# Tuning a minibinder against an inosine/xanthosine triphosphatase

The target, an inosine/xanthosine triphosphatase from Sinobaca (possibly one domain of it): MNPSPLITVGSLNETKINAVRSVYSEALQVIGKPVEVTISEQPMSDQETRQGAIERARACSDEGNWGIGLEGGIMLVDGTLYLCSWGALADGSRVYTASGARLALPEEFLISLREGKELKDIMDDYTSRSGVSHQEGAVGVFTNGMISRTSMFSHIVQLLEGQRQHFRQQ

The starting design, an 84-residue minibinder: SNLGNPTKEENKKVFELIMKKVKEIKEIEKEDEEDDGDEEGKKERRIKKLRLRNKIAFNLQLINLELLTEEELAELKKGVKKAF

The predicted pose of the binder on its target:
């Protein structure tokens, strides 16, 4: 019998680590690890967000250990600003990818983005708070708390694990 | 201003943001030409250029090309082509 794999999340962000723990048995060890990525701290496209998730997962997959990367970002669809999210799971033989929630953001944010402001500062101004991007984030704010950042990411992890289970049986 | 479309002034700010990043990439490329054998420095500059390109790509989605002068449009096209 092979021992259960160590699952390493390519981030020290507790919300992302907890999202992974929420999907796997408590018998599996889940830890976080800092990862250097080639993408910006705040990804600004669907492609950049997905790339960041993949880089984080691959960096953590080694010698029978699984790596999971989770990334939030923004993108434009037909001129409308959206929150986007991606995850990747590297299990040593494959890298699985999945996209989660997409949520329209206020049109007024486009004005601030055109002025060169970053989303984290725009969100803090919008809410009159500090550090919102590390708390409930845009998803929590714009769903009136119906969706937490943890549940947003945990849904992606479910998609990834489901894919892994399915394709492992092929 | 229209929230869905930029004013001419807002559009000019986006143009300036793009061109500033194009210039930054060019400066990094000059550093690459002068740097023999420093593989870690080359890697860091490559990543910096990639991040700048991602920001340019985003800003290109925000700009309205019809609000640029012919000279600005030509400058933008040339600069972006060189940056990528």
């Amino acid at each position: 019998m092979n021992p259960s794999p160590l699952i390493t999340v390519g981030s020290l962000n507790e919300t992302k680590i907890n999202a992974v723990r929420s999907v796997y048995s408590e018998a599996l060890q889940v830890i976080g690890k800092p990862v250097e990525v080639t993408i910006s701290e705040q990804p600004m496209s669907d492609q950049e967000t997905r790339q960041g998730a993949i880089e984080r997962a691959r960096a953590c997959s080694d010698e029978g250990n699984w790596g999971i990367g989770l990334e939030g970002g923004i993108m434009l669809v037909d001129g409308t600003l959206y929150l986007c999210s991606w995850g990747a799971l590297a299990d040593g033989s494959r890298v699985y990818t999945a996209s989660g929630a997409r949520l329209a953001l206020p049109e007024e944010f486009l004005i601030s983005l055109r002025e060169g402001k970053e989303l984290k500062d725009i969100m803090d101004d919008y809410t009159s708070r500090s550090g919102v991007s590390h708390q409930e984030g845009a998803v929590g704010v714009f769903t009136n708390g119906m969706i937490s950042r943890t549940s947003m990411f945990s849904h992606i992890v479910q998609l990834l694990e489901g894919q892994r289970q399915h394709f492992r049986q092929q | 201003s229209n929230l869905g479309n930029p004013t001419k002034e807002e559009n000019k700010k986006v143009f300036e943001l793009i061109m500033k990043k194009v210039k930054e990439i060019k400066e990094i490329e000059k550093e690459d030409e002068e740097d023999d054998g420093d593989e870690e420095g080359k890697k860091e500059r490559r990543i910096k250029k990639l991040r700048l390109r991602n920001k340019i790509a985003f800003n290109l989605q925000l700009i309205n090309l019809e609000l640029l002068t012919e000279e600005e449009l030509a400058e933008l096209k040339k600069g972006v082509k060189k940056a990528f």

The target's site includes a loop at Val37–Ser40 with Glu48 nearby, a hydrophobic patch formed by Met44, Ile74, Leu76 and Leu113, and a charged helical stretch from Glu107 to Glu115. The binder's N-terminal loop and helix 1 face that stretch, while helix 2 runs from the target's loop across the patch.

Every effect described here rests on a model's scoring of a predicted interface, so structures and outcomes are computed, not measured. Each variant makes two changes to the binder's working design, the best so far, and is compared with it.

## 1. G4K and R51I

Gly4, in the binder's N-terminal loop, makes a backbone hydrogen bond to the target's Glu107. Arg51, in helix 2, hydrogen-bonds to the backbone of target residues Val37–Ile39.

The variant ranks higher and becomes the working design. Lys4 touches the target's Gly79 and Glu107, hydrogen-bonds to Thr80, and bonds to Arg114 through the backbone. Ile51 rests against Ile39 and Ser40, and the binder's Glu10 gains a salt bridge to Arg114. A better-anchored loop may explain the gain, though either change could contribute.

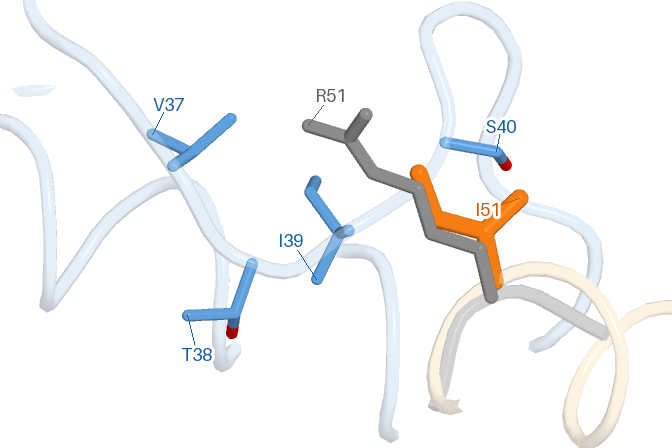
R51I beside target residues Val37–Ser40, with the old side chain gray, the new one orange and the target's residues blue. Only one of the repeated predictions is pictured each time, with dashes for its possible hydrogen bonds; a bond that most other predictions lack is treated as absent in the text.

## 2. K4G and P6V

Both changes fall in the binder's loop, where Lys4 reaches the target's Thr80 and Glu107 and Pro6 lies against Arg114.

Predicted binding diminishes sharply. Val6 still meets Arg114, but Gly4 makes no lasting contact, and the binder's Leu3 and Glu10 lose their bonds to Arg114. Removing both lysine's reach and proline's rigidity probably loosens the loop.

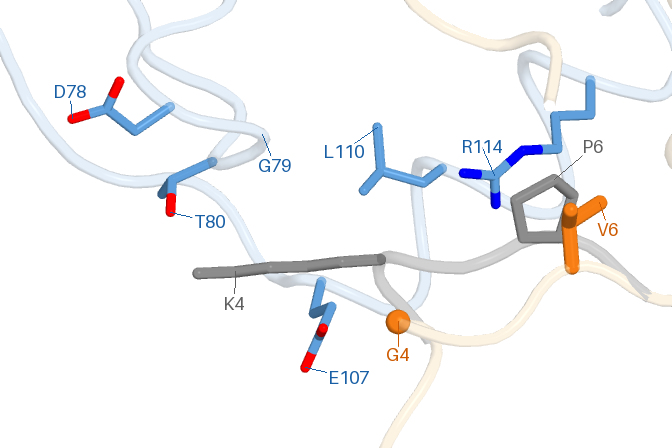
K4G and P6V near the target's Thr80, Glu107 and Arg114.

## 3. V14E and Q61W

Val14, in helix 1, touches the target's Arg114, and Gln61, in helix 2, touches its Leu76.

The result is far inferior by the score, and the model cannot place the binder reliably. A charge at a close nonpolar contact or tryptophan's bulk could be responsible, but there are no dependable contacts to tell.

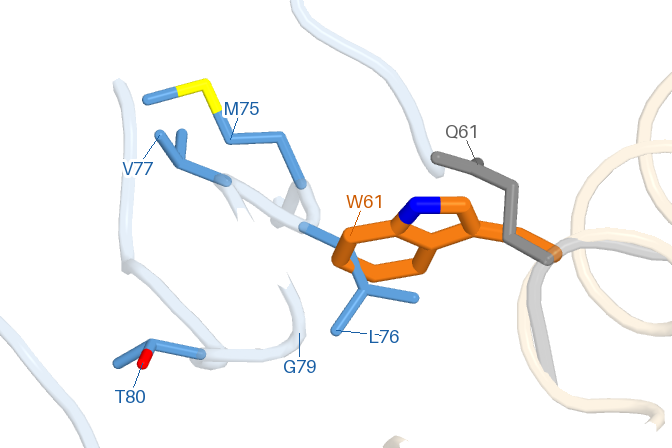
Q61W laid onto the earlier pose, near the target's Leu76, Val77 and Thr80.

## 4. N54R and N59M

In helix 2, Asn54 hydrogen-bonds to the target's Glu48, while Asn59 has no steady partner.

This pair is predicted to boost binding, and the working design takes on both changes. Arg54 hydrogen-bonds to the backbone of the target's Thr38 and lies along Ile39 and Glu48, whereas Met59 only grazes Leu113. A long, positive side chain plausibly suits this spot between a loop backbone and an acid. The gain comes even though the binder's Lys13 loses a salt bridge to the target's Glu115.

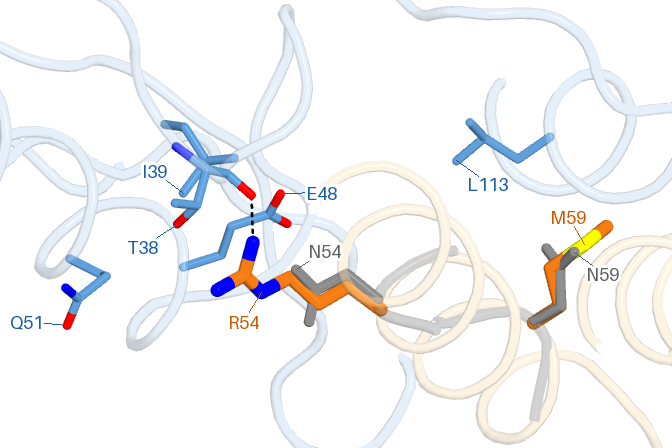
N54R and N59M with the target's Thr38, Ile39, Glu48 and Leu113.

## 5. I47V and F58M

Along helix 2, Ile47 touches the target's Thr38, and Phe58 covers Met44, Ile74, Leu76 and Leu113.

The variant ranks much lower. Val47 keeps its contact, but Met58 reaches only Met44 and Leu76, and the binder's Leu62 loses Leu76. A flexible methionine seems to fill the patch less well than a broad aromatic ring.

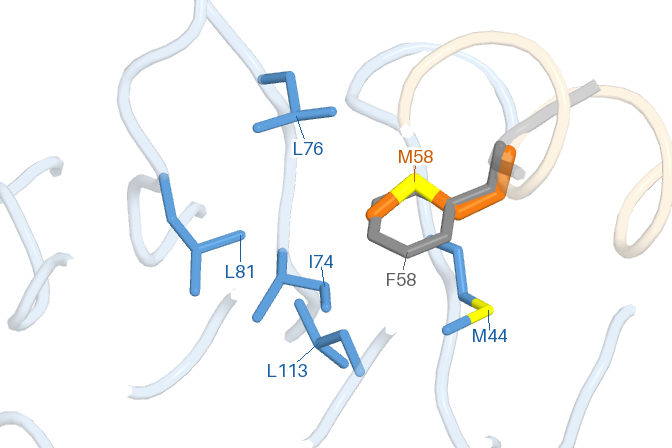
F58M among the target's Met44, Ile74, Leu76 and Leu113.

## 6. I51M and F58R

The binder's Ile51 sits against the target's Ile39 and Ser40, and Phe58 occupies the hydrophobic patch.

The design is predicted to bind far worse, with no trustworthy arrangement of the complex. Burying arginine's charge among nonpolar residues is a likely cost, although Met51 may add to it.

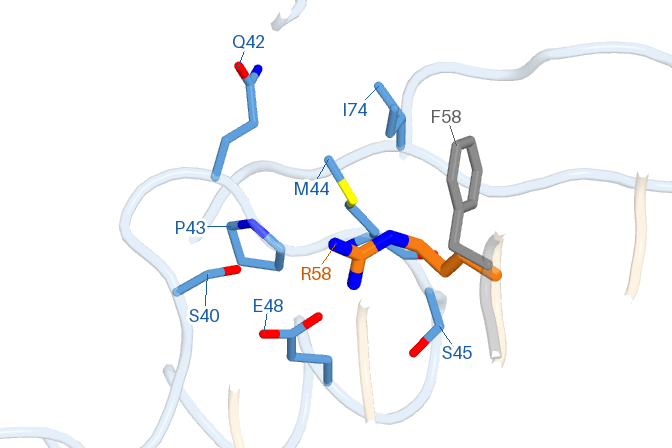
F58R laid onto the earlier pose, near the target's Met44, Glu48 and Ile74.

## 7. N5I and L17I

Asn5, in the binder's loop, brushes the target's Arg114. Leu17, in helix 1, now rests against the target's Glu115.

The variant is superior by the score, and both changes carry forward. The isoleucines make the same contacts as their predecessors, but the binder's Lys13 regains its salt bridge to Glu115, and its Met59 now meets Arg114. A subtle shift in seating may be responsible, as the changed residues' own contacts do not explain the gain.

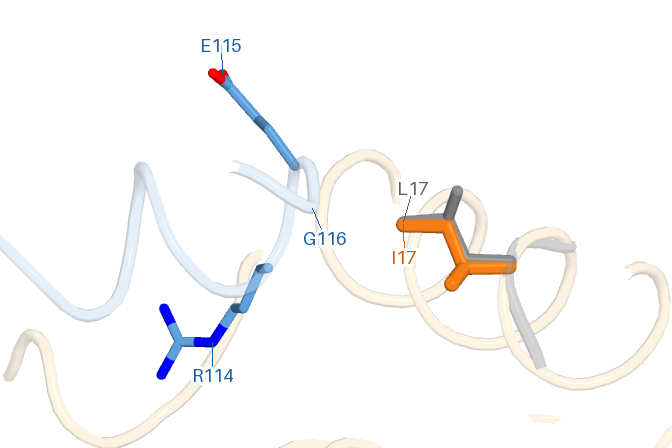
L17I beside the target's Arg114, Glu115 and Gly116.

## 8. K4E and L62F

The binder's Lys4 engages the target's Gly79, Thr80, Glu107 and Arg114. Leu62, in helix 2, touches Leu76, Leu113 and Arg114.

These changes are predicted to diminish binding greatly. Phe62 adds a contact with the target's Leu110, but Glu4 keeps only a glancing one with Arg114, which the binder's Pro6 no longer reaches. Repulsion between Glu4 and the target's Glu107 is plausible, though the larger ring may also disturb the fit.

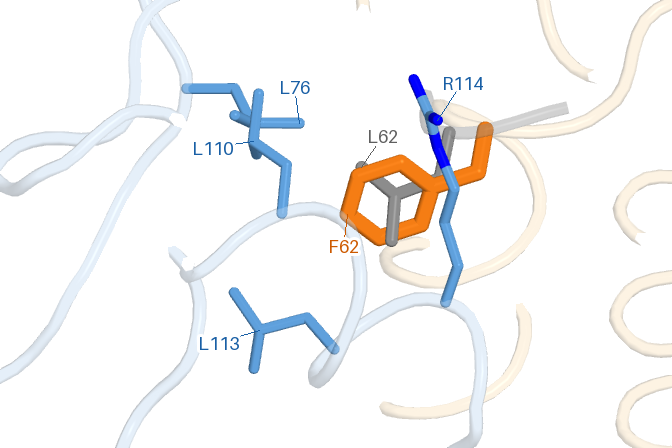
L62F among the target's Leu76, Leu110, Leu113 and Arg114.

## 9. L3F and M59V

The binder's Leu3 lies against the target's Glu107 and Glu108 and makes a backbone hydrogen bond to Arg114. Met59 touches Arg114 from helix 2.

The ranking drops steeply, and the binder's position becomes uncertain. Phenylalanine might crowd the loop, or the shorter, branched valine might suit the helix poorly.

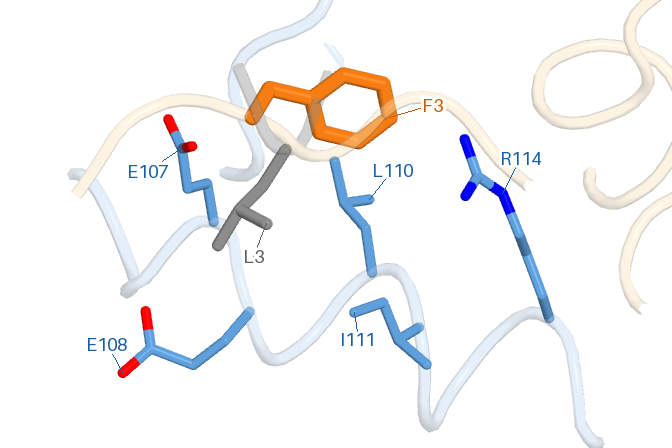
L3F near the target's Glu107, Glu108, Ile111 and Arg114.

## 10. E10W and K55N

Glu10, in helix 1, touches the target's Ile111 and forms a salt bridge with Arg114. Lys55, in helix 2, skims the target's Ser40, Met44 and Glu118.

Predicted binding is much worse, and no reliable complex emerges. Tryptophan cannot form the salt bridge, which may matter, but the role of Asn55 is unresolved.

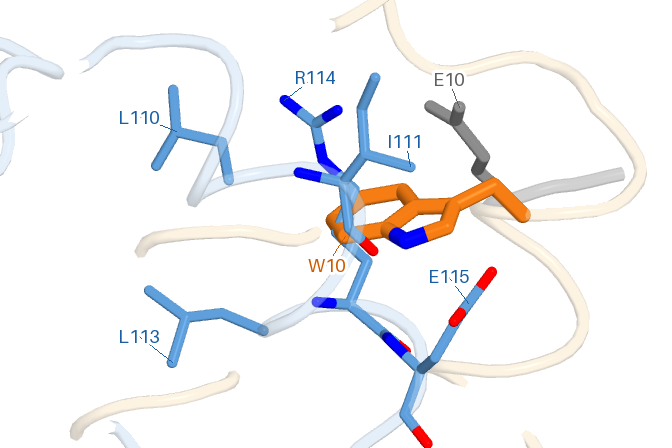
E10W laid onto the earlier pose, near the target's Ile111, Arg114 and Glu115.

## 11. P6V and R54N

The binder's Pro6 touches the target's Arg114. Arg54 bonds to the Thr38 backbone, contacts Ile39 and by now forms a salt bridge with Glu48.

By the score, this variant is markedly inferior. Asn54 hydrogen-bonds to Glu48 but no longer reaches the target's loop. Val6 keeps its contact, yet the binder's Leu3 and Lys4 lose hydrogen bonds to Arg114 and Thr80, respectively. Both regions appear to suffer, so neither change can take all the blame.

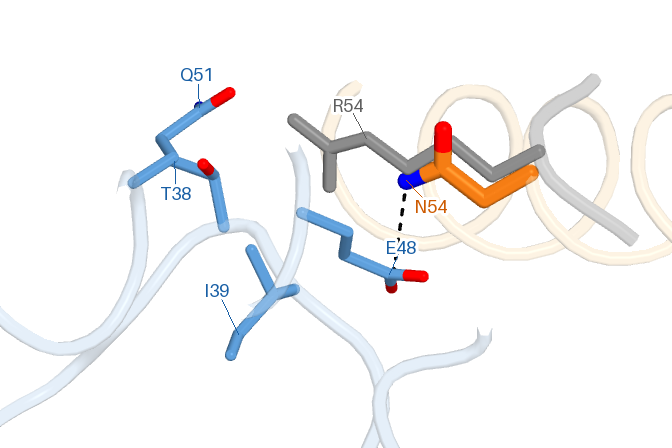
R54N beside the target's Thr38, Ile39 and Glu48.

## 12. L3K and E10L

The binder's Leu3 touches the target's Glu107 and Glu108, while Glu10 pairs with Arg114.

The variant ranks lower. Lys3 keeps the old contacts and adds the target's Ile111. Leu10 touches Ile111 and Arg114 but cannot form a salt bridge, and the binder's Lys13 and Ile17 disengage from Glu115. Nonpolar contact apparently does not make up for the lost charge pairs.

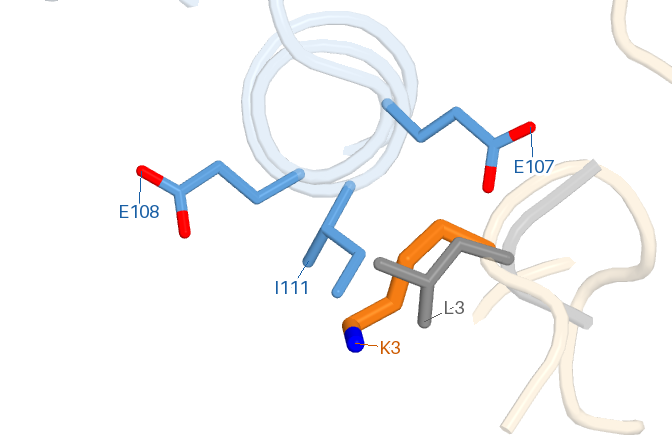
L3K near the target's Glu107, Glu108 and Ile111.

## 13. L50M and R54Q

In helix 2, Leu50 grazes the target's Thr38, and Arg54 links Thr38 and Ile39 to Glu48.

A large loss of binding is predicted. Met50 stays as peripheral as leucine was, while Gln54 merely touches Glu48, with neither hydrogen bond nor salt bridge. As with asparagine, a shorter, neutral side chain seems unable to replace arginine.

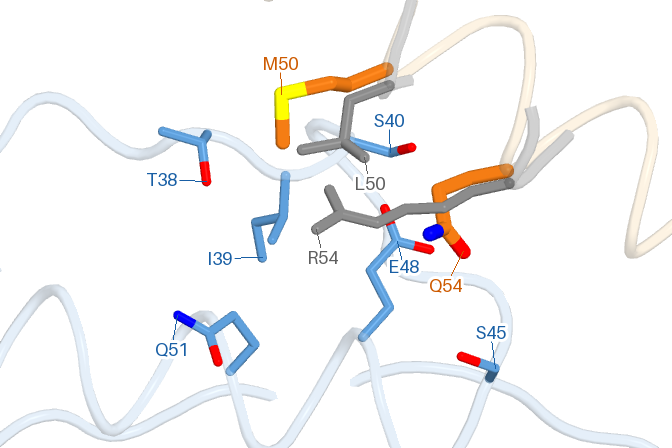
R54Q and L50M near the target's Thr38, Ile39 and Glu48.

## 14. F58Y and L62M

The binder's Phe58 and Leu62 share the hydrophobic patch, both touching the target's Leu76 and Leu113.

The pair ranks far lower. Tyr58 retains only Met44 and Ile74, and Met62 only Leu113 and Arg114, so neither covers Leu76. Even these conservative changes appear to spoil the fit, perhaps because tyrosine's hydroxyl is hard to accommodate.

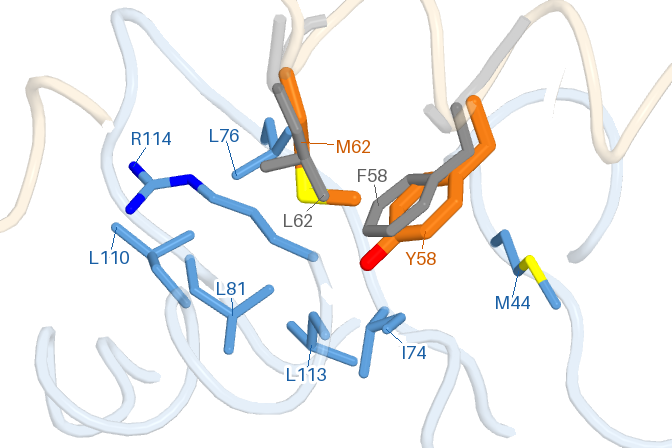
F58Y and L62M among the target's Met44, Ile74, Leu76 and Leu113.

## 15. K4N and I17N

The binder's Lys4 spans the target's Gly79, Thr80 and Glu107, and Ile17 leans on Glu115.

This design is predicted to bind much worse. Asn4 hydrogen-bonds to Glu107 and keeps the backbone bond to Arg114, but loses Gly79 and Thr80. Asn17 trades Glu115 for a hydrogen bond to the Arg114 backbone. The new bonds probably fail to repay the lost side-chain contacts.

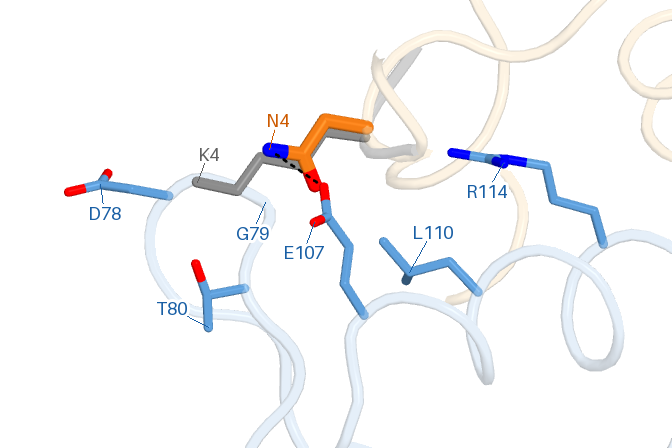
K4N near the target's Gly79, Thr80, Glu107 and Arg114.

## 16. I47V and Q61E

The binder's Ile47 touches the target's Thr38, and Gln61 touches Leu76.

The score is essentially unchanged, so the working design stays as it is. Val47 and Glu61 each keep their contact. This tolerance suggests that F58M drove the loss in variant 5.

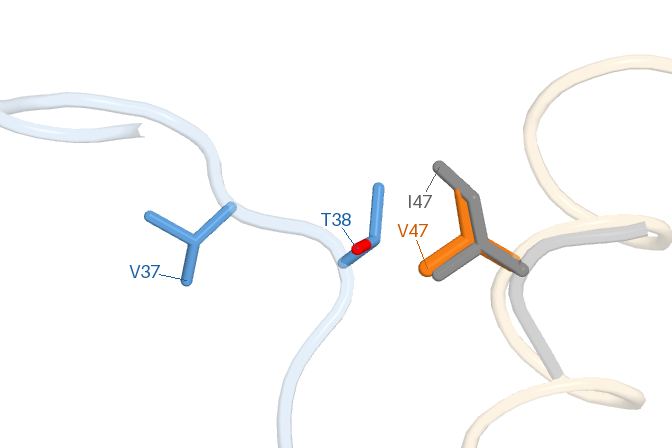
I47V beside the target's Val37 and Thr38.

## The final design

The best design is variant 7, which carries G4K, N5I, L17I, R51I, N54R and N59M. It ranks far higher than the start, and its interface is predicted with confidence.

Its sequence: SNLKIPTKEENKKVFEIIMKKVKEIKEIEKEDEEDDGDEEGKKERRIKKLILRRKIAFMLQLINLELLTEEELAELKKGVKKAF

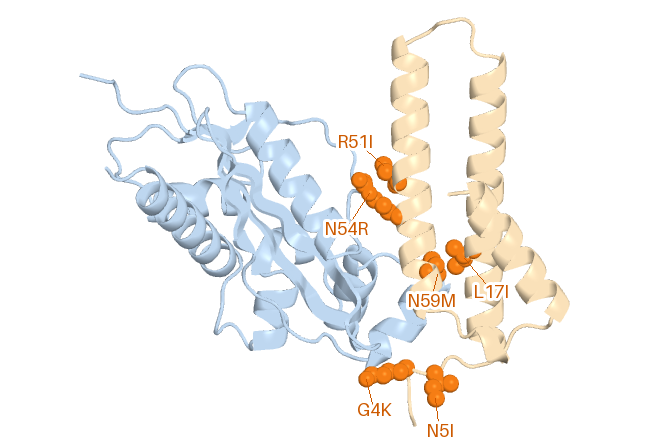
The final complex, with the target pale blue, the binder pale orange and the side chains that differ from the start as orange spheres.

## What this target wants

Because changes come in pairs, these preferences are inferences. On the binder's helix 2, the predictions favor Phe58 and Leu62 over the target's hydrophobic patch, and a long, positive Arg54 between the target's Thr38 backbone and Glu48. Binder positions 47 and 61 appear to accept similar side chains.

At the other end of the site, they favor surrounding the target's Arg114 with the binder's Leu3, Pro6, Val14 and an acidic Glu10. Lys4 supplies the reach to the target's Thr80 and Glu107, while Lys13 and Ile17 hold its Glu115.

The predictions argue against charged, hydroxyl-bearing or flexible replacements for the binder's Phe58, short or acidic residues at position 4, neutral amides at 54, and giving up the salt bridge at 10.